# Fitting a nanobody to a cyclic nucleotide-binding protein

Let's begin with the surface the nanobody covered: a short strand, a loop and a helix at the start of the target chain, where hydrophobic side chains lay among lysines. It belonged to a cyclic nucleotide-binding domain-containing protein from the Bacillus cereus group.

The target: MKKICNSIKLAEYMKQNNIDSFFSNDMKPYMELIFFKKNEFICRENEEIDYLFFFVEGKAKAFNTLSNGKSVLLCFYDSLQLLGDVELIHSQKTASNVQVMADSYCVGLPLGKVRHQLFHDAKFL

The starting nanobody: QVQLVESGGGLVQPGGSLRLSCVDSRSPGRYLFRNWYRQAPGKERELVAALSSKGKASYADSVKGRFTISRDNAKNTVYLQMRDLKPEDTAVYYCNLETASPDEPDPWGQGTQVTVSS

A model of the two together, with the target as the first chain:
């Protein structure tokens, strides 16, 4: 993944998707614009999360890998989707793989900086 | 390796116009944005205009309606047309290429001075 320094585009994604409305606290100073190249993973099954992601542009699939190595598709993403919220709230590892099918963008919150604020955010919870 | 060269800066009176050019001397690889930043003395560098690889332009509020970013792909050139220039537009203007690769640094030009004297 690549952190994008384009502050104008970050602000546009945040406004278009009303991302501030998910929080009681001001999270704007911590928001990052993240690029995923086609076929990259946003997250992998059974890993720790480092980010809360808002999927804002592109195409992705969510799936599990069975013990026999076959994949089970869960859903596709092509519009706003919040990723990592359940794992953060329940202190769990990721439940599925999320892989981009095209070049995609997320607005990300690095959890190492905002975990405390998120656990005390009434709207987010 | 990409090399970016800015030109077109100079001294201009308030209300005047300039067109900046940024030439990539090597064909750019796959990129996400071609950008113009500026830095005034004693201030942080700020993004003023961006052009996506798909041709979508975006602008900082301070320059909307006065600046236009455009490109000529045959010349590997990005332009910043600046109109109705104000003293607060005085800065060094830099072009930059945001690549799709996380493994390579994004290239920057050396900058061109724009001075708007009252």
């Amino acid at each position: 993944m690549k952190k994008i320094c384009n502050s104008i585009k970050l602000a546009e994604y945040m406004k278009q998707n009303n991302i501030d409305s998910f929080f009681s606290n001001d999270m704007k100073p911590y928001m990052e614009l993240i690029f995923f190249k086609k076929n990259e993973f946003i997250c992998r099954e059974n890993e720790e999360i480092d980010y809360l992601f808002f999927f804002v542009e592109g195409k992705a699939k969510a799936f599990n890998t069975l013990s026999n190595g076959k994949s089970v598709l869960l859903c596709f993403y092509d519009s706003l989707q919040l990723l990592g919220d359940v794992e953060l709230i329940h202190s769990q590892k990721t439940a599925s793989n999320v892989q981009v099918m095209a070049d995609s963008y997320c607005v990300g919150l690095p959890l190492g900086k905002v975990r405390h604020q998120l656990f005390h955010d009434a709207k987010f919870l | 390796q990409v090399q970016l060269v800015e030109s077109g800066g100079g001294l201009v009176q308030p209300g005047g116009s300039l067109r900046l050019s940024c030439v990539d001397s090597r064909s750019p690889g796959r990129y996400l944005f071609r950008n113009w930043y500026r830095q005034a003395p004693g201030k942080e560098r700020e993004l003023v205009a961006a052009l996506s690889s798909k041709g979508k332009a975006s602008y900082a509020d301070s320059v909307k309606g006065r600046f236009t970013i455009s490109r000529d792909n045959a010349k590997n050139t990005v332009y910043l047309q600046m109109r109705d220039l104000k003293p607060e537009d005085t800065a060094v203007y830099y072009c930059n290429l945001e690549t799709a690769s996380p493994d390579e640094p994004d290239p920057w030009g050396q900058g061109t001075q724009v001075t708007v004297s009252s």

Every structure and outcome here came from a computer prediction, and none was measured at the bench. Numbering is sequential along each chain, without an antibody scheme.

At the outset, binder L32 and F33 in CDR1 rested against target I4, while framework L47 met target N6 and I8. CDR2 reached the helix, and CDR3 gathered around target K2. Each candidate was compared with the best design so far, which I'll call the parent.

## F33L

With F33L in CDR1, the nanobody was predicted to bind far worse. The phenylalanine had lain against target I4 and K9, and with leucine no reliable pose emerged. Hydrophobicity alone was apparently not enough.

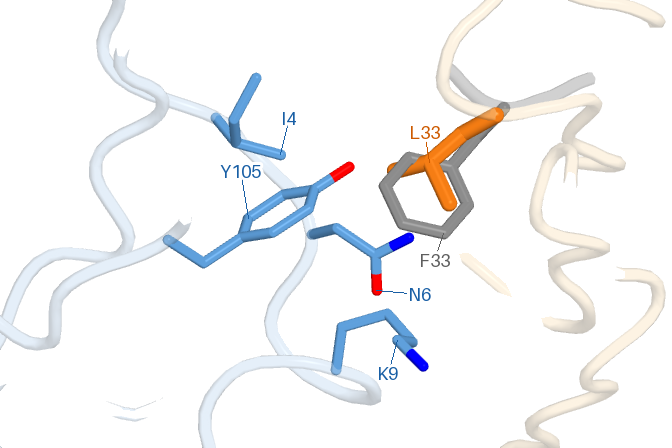
F33L beside target I4, N6, K9 and Y105, with the old side chain gray, the new one orange and target residues blue. Throughout, dashed lines are the polar contacts of just the one model drawn; the description keeps to bonds found in a majority of the models.

## T99L

T99L, in CDR3, improved predicted binding. Threonine had hydrogen-bonded to target K2 through both backbone and side chain, and leucine kept only the backbone bond. The hydroxyl therefore seemed dispensable, though the contacts did not explain the gain. This candidate became the parent.

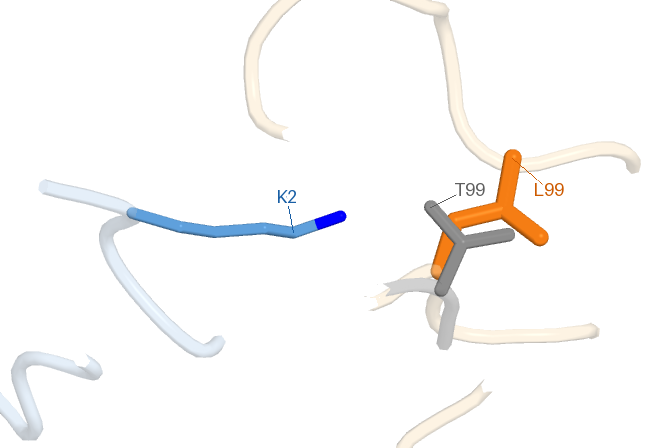
T99L next to target K2.

## S58A/S101N

The pair S58A/S101N was predicted to bind worse. In this parent, S58 in CDR2 only grazed target I8 and E12, as S101 in CDR3 did target K2. Their replacements did likewise, leaving no evident cause and no way to divide the blame.

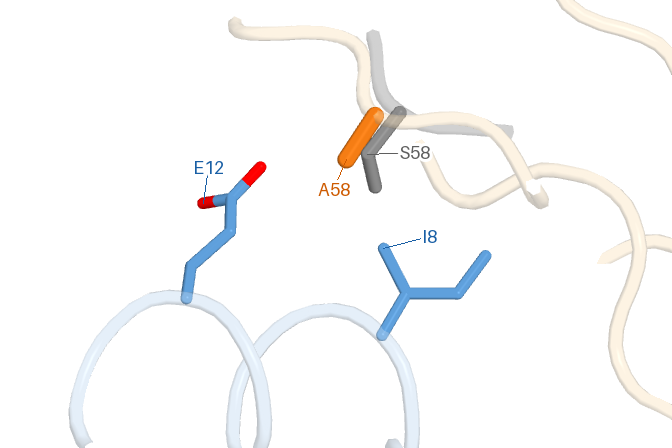
S58A with target I8 and E12.

## N35Q/Y59V

Predicted binding was essentially unchanged by N35Q/Y59V. In CDR1, the longer glutamine turned a marginal contact with target N6 into a hydrogen bond, while position 59 in CDR2 still just brushed target I8. Binder E98 also gained a salt bridge to target K2 and packing against I4. Notice that these extra contacts brought no net benefit, so the parent stayed.

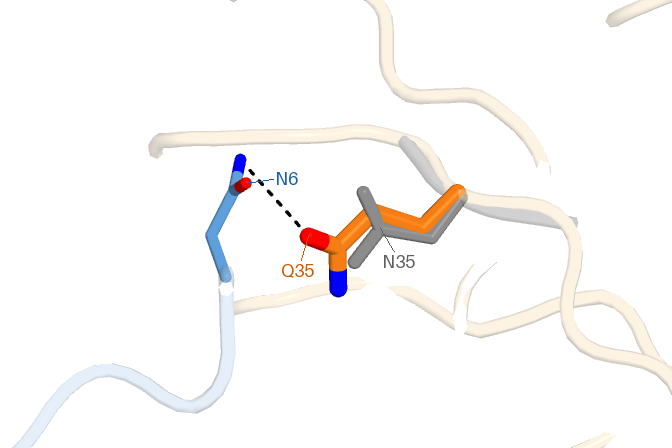
N35Q beside target N6.

## L32F/Y59V

L32F/Y59V sharply reduced predicted binding. Binder L32 had nestled against target I4 and F35, Y59 had been peripheral, and the candidate could not be placed with confidence. Since Y59V had been tolerated alongside N35Q, the bulkier ring at 32 was the likelier cause, although it was not tested alone.

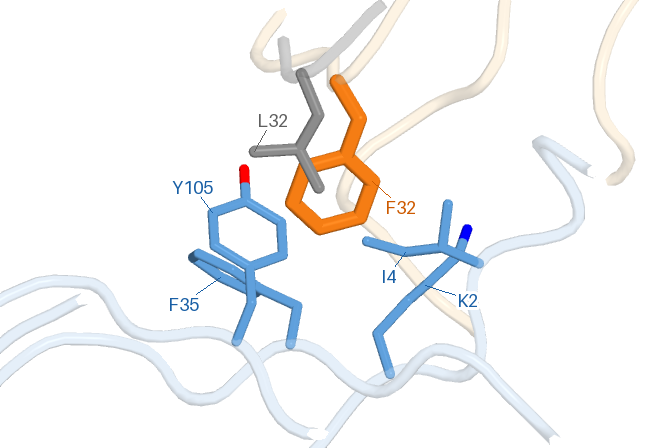
L32F among target K2, I4, F35 and Y105.

## E98H

The CDR3 candidate E98H was predicted to bind much worse. Glutamate had accepted a hydrogen bond from the backbone of target C5, and histidine yielded no dependable pose. Perhaps its rigid ring fitted poorly against that loop.

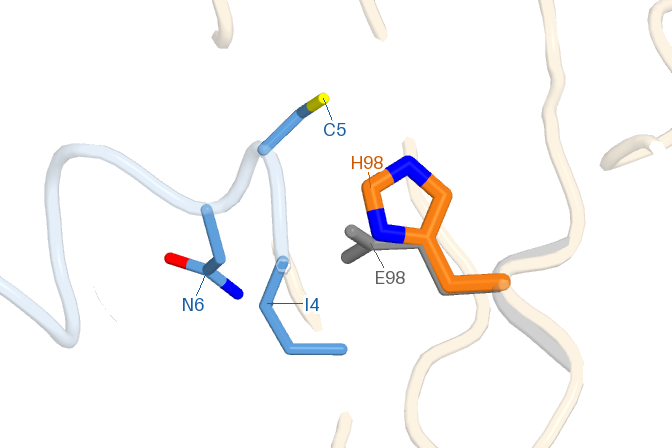
E98H laid onto the parent's pose, near target I4, C5 and N6.

## L32M

Predicted binding was greatly reduced by L32M. Leucine's packing against target I4 and F35 gave way to an uncertain placement of the whole nanobody. Methionine is similarly sized but unbranched and flexible, which suggested that leucine's shape mattered.

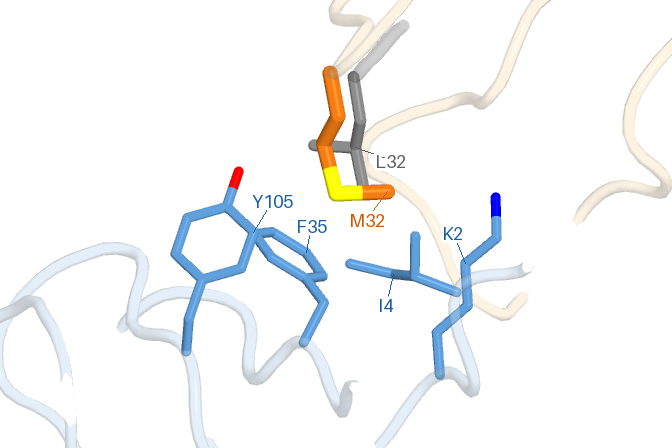
L32M with target K2, I4, F35 and Y105.

## A100Y

A100Y left predicted binding about the same. This CDR3 alanine had scarcely reached target K2 and F35, whereas tyrosine lay against target F35, K37 and D103 and hydrogen-bonded to that aspartate. The broader footprint brought no advantage, for reasons the contacts did not reveal, and the replacement was dropped.

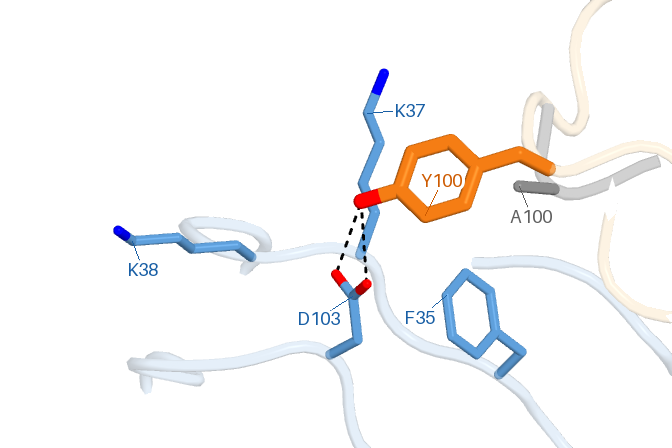
A100Y beside target F35, K37, K38 and D103.

## E98L

With E98L, the candidate was predicted to bind about as well as the parent. But the pose had changed: in place of glutamate's bond to the target C5 backbone, leucine leaned on the target helix at I8, K9 and E12. The tie thus said little about leucine's fit in the original arrangement, and the parent was retained.

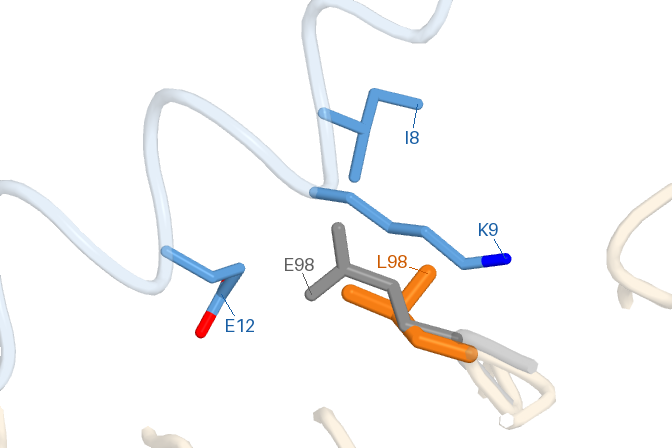
E98L with target I8, K9 and E12, the parent laid onto the new pose.

## F33H

F33H reduced predicted binding severely. Phenylalanine had covered target I4 and K9, but histidine gave no convincing complex. Together with the leucine result, this pointed to a need for a ring both large and nonpolar.

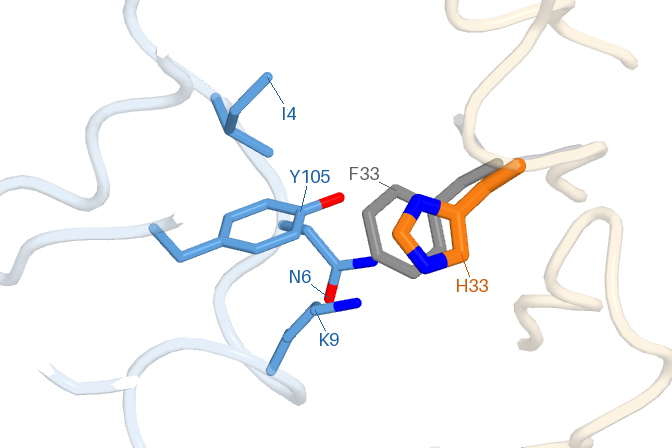
F33H near target I4, N6, K9 and Y105.

## A57P

A57P made no appreciable difference to predicted binding. Neither residue at this CDR2 position kept a lasting contact with the target, and the loop seemed to tolerate proline. It was not carried forward.

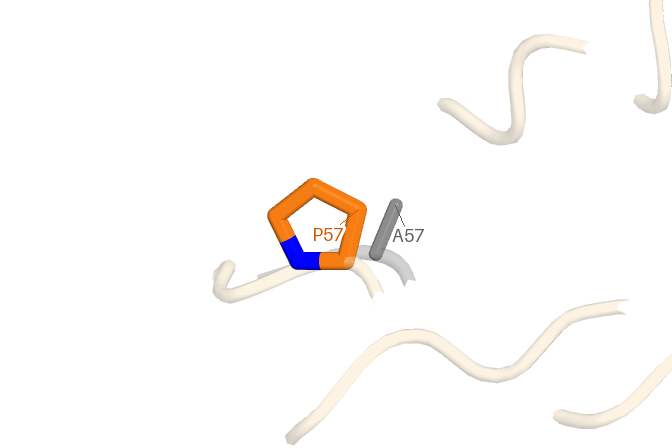
A57P, with no target residue near enough to draw.

## K56F

The K56F candidate was predicted to bind worse. This CDR2 lysine had sat near target K9, so you might have expected relief from removing a like charge. Phenylalanine, however, found no steady partner on the target, and the contacts left the loss unexplained.

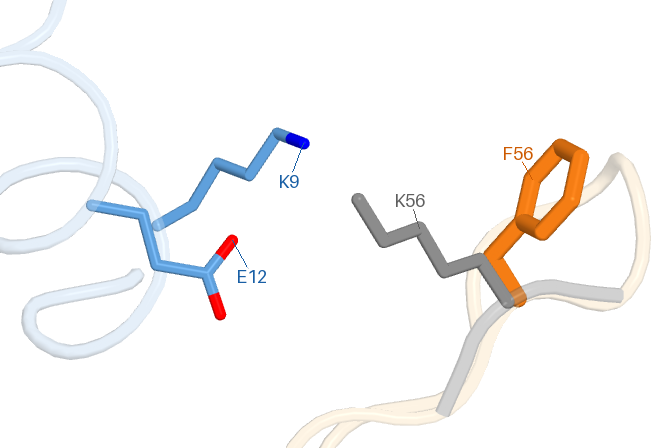
K56F with target K9 and E12.

## P102D

Predicted binding held roughly steady with P102D in CDR3. Proline had pressed against target K2, while aspartate only skimmed target M1 and K2. An acid near a lysine had not produced a salt bridge, and the parent stood.

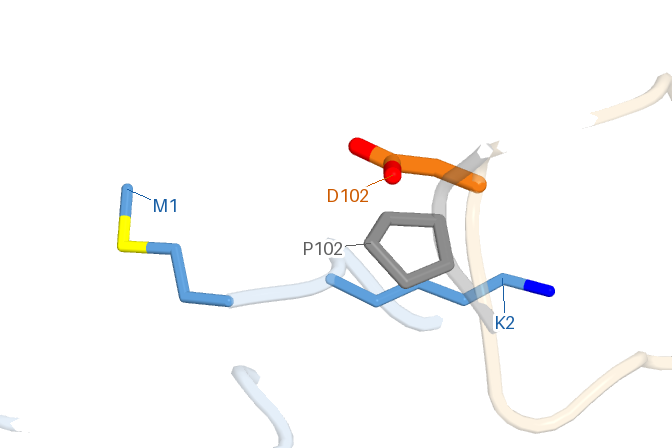
P102D beside target M1 and K2.

## A50P

A50P, in CDR2, was predicted to bind better. Alanine had hardly met target N6, but proline fitted against both N6 and I8. Its compact ring plausibly filled space where the target's loop joined the helix. The new parent carried A50P/T99L.

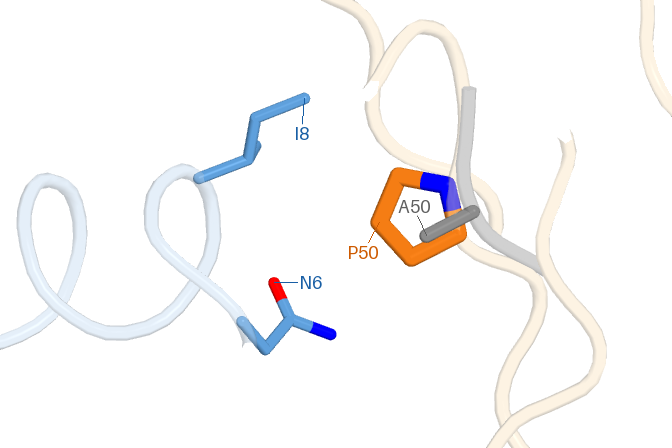
A50P next to target N6 and I8.

## R30D/E98N

Predicted binding improved with R30D/E98N. In CDR1, the charge reversal traded a salt bridge with target D103 for one with target K37. In CDR3, asparagine kept the bond to the target C5 backbone, added one to N6 and rested against I4, as suits an amide that can both donate and accept hydrogen bonds.

Elsewhere, binder N35 gained a hydrogen bond to target N6, binder P50 reached target K9, and the backbone of binder S101 bonded to target K2. Neither replacement could be credited alone, and both passed into the parent.

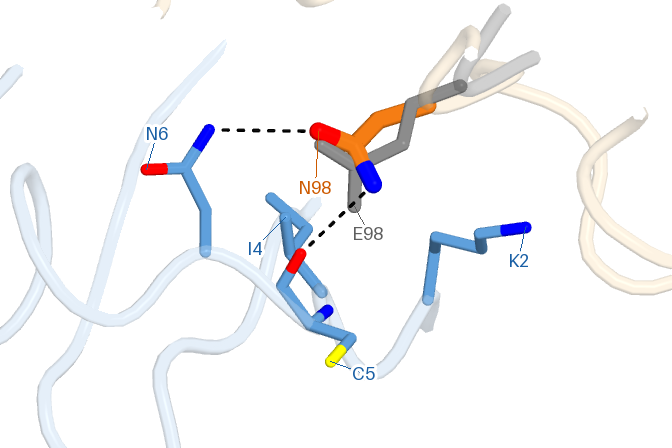
E98N among target K2, I4, C5 and N6.

## N98L

N98L was predicted to bind far worse. Asparagine's contacts with target I4, C5 and N6 disappeared, and leucine again settled on target I8, K9 and E12 in a different pose. Recall that leucine had tied with glutamate earlier. Here it faced a better parent, which probably had more to lose.

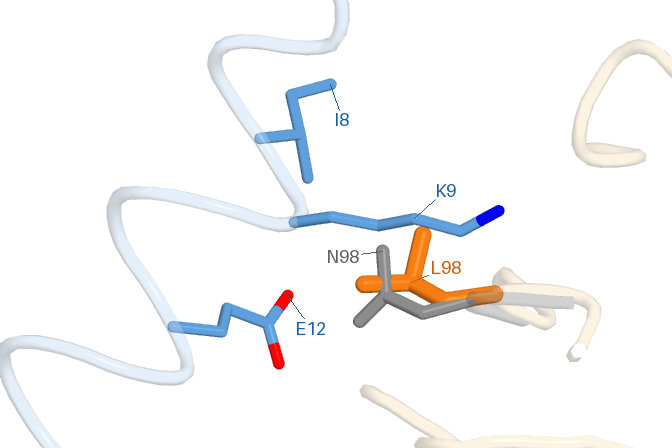
N98L with target I8, K9 and E12, the parent laid onto the new pose.

## P50N

P50N brought a large reduction in predicted binding. Proline had spanned target N6, I8 and K9, and asparagine retained only K9. As with alanine, the comparison suggested that proline's nonpolar ring, and perhaps its rigidity, suited this corner.

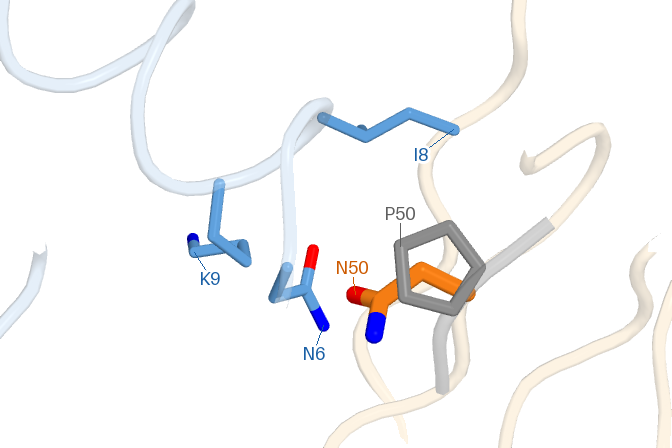
P50N beside target N6, I8 and K9.

## F33L on the newer parent

Made on this parent, F33L greatly reduced predicted binding. Phenylalanine by now touched target Y105 as well as I4 and K9, and leucine once more left no trustworthy pose. The gains elsewhere had apparently not made the ring expendable.

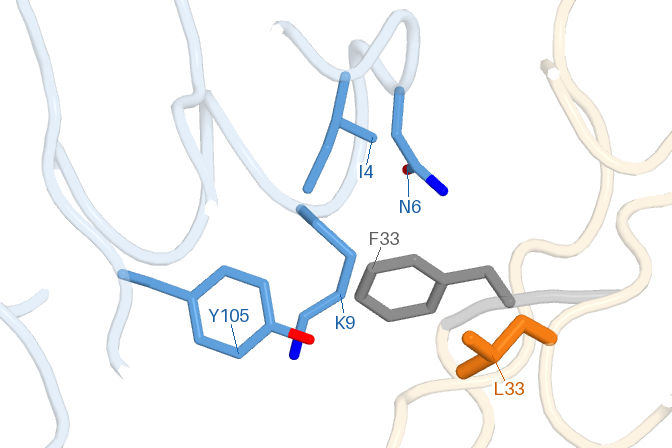
F33L laid onto the parent's pose, near target I4, N6, K9 and Y105.

## R30D/A50P/E98N/T99L and what this target wanted

The best design carried R30D/A50P/E98N/T99L. It was predicted to bind far better than the starting nanobody, with a confidently modelled interface.

Its sequence: QVQLVESGGGLVQPGGSLRLSCVDSRSPGDYLFRNWYRQAPGKERELVAPLSSKGKASYADSVKGRFTISRDNAKNTVYLQMRDLKPEDTAVYYCNLNLASPDEPDPWGQGTQVTVSS

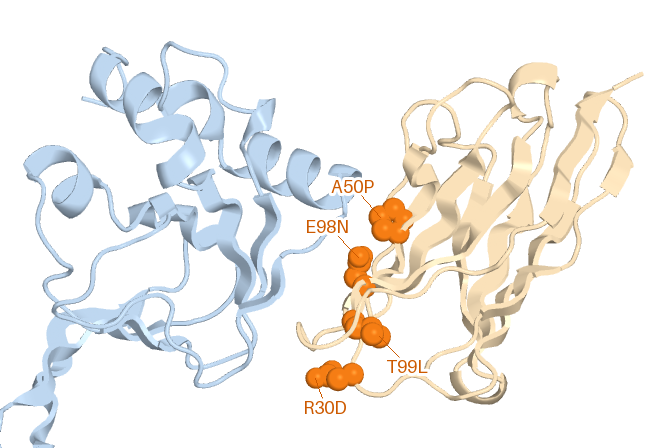
The whole final complex, with the target pale blue, the binder pale orange and side chains that differ from the start as orange spheres.

So what did the predictions favor? At the center, they favored a closely fitted hydrophobic pair over target I4: leucine at binder position 32 and phenylalanine at 33. Beside these, binder P50 and L47 covered target N6 and I8.

Around that core, they favored well-placed polar groups. Binder N98 hydrogen-bonded to the target loop, in combination with binder D30 facing target K37, while binder N35 and S58 bonded to target N6 and E12, respectively. Target K2 was held by binder D106 and the backbones of binder residues 99 and 101, with leucine preferred to threonine at 99.

On the binder, the predictions argued against leucine or histidine at 33, methionine and probably phenylalanine at 32, asparagine at 50, phenylalanine at 56, and the S58A/S101N pair. At 98, they disfavored histidine, and leucine in place of asparagine. Extra contacts alone, as with tyrosine at 100, earned nothing. The favored design kept its hydrophobic core intact and fitted compact side chains against the target's loop and helix.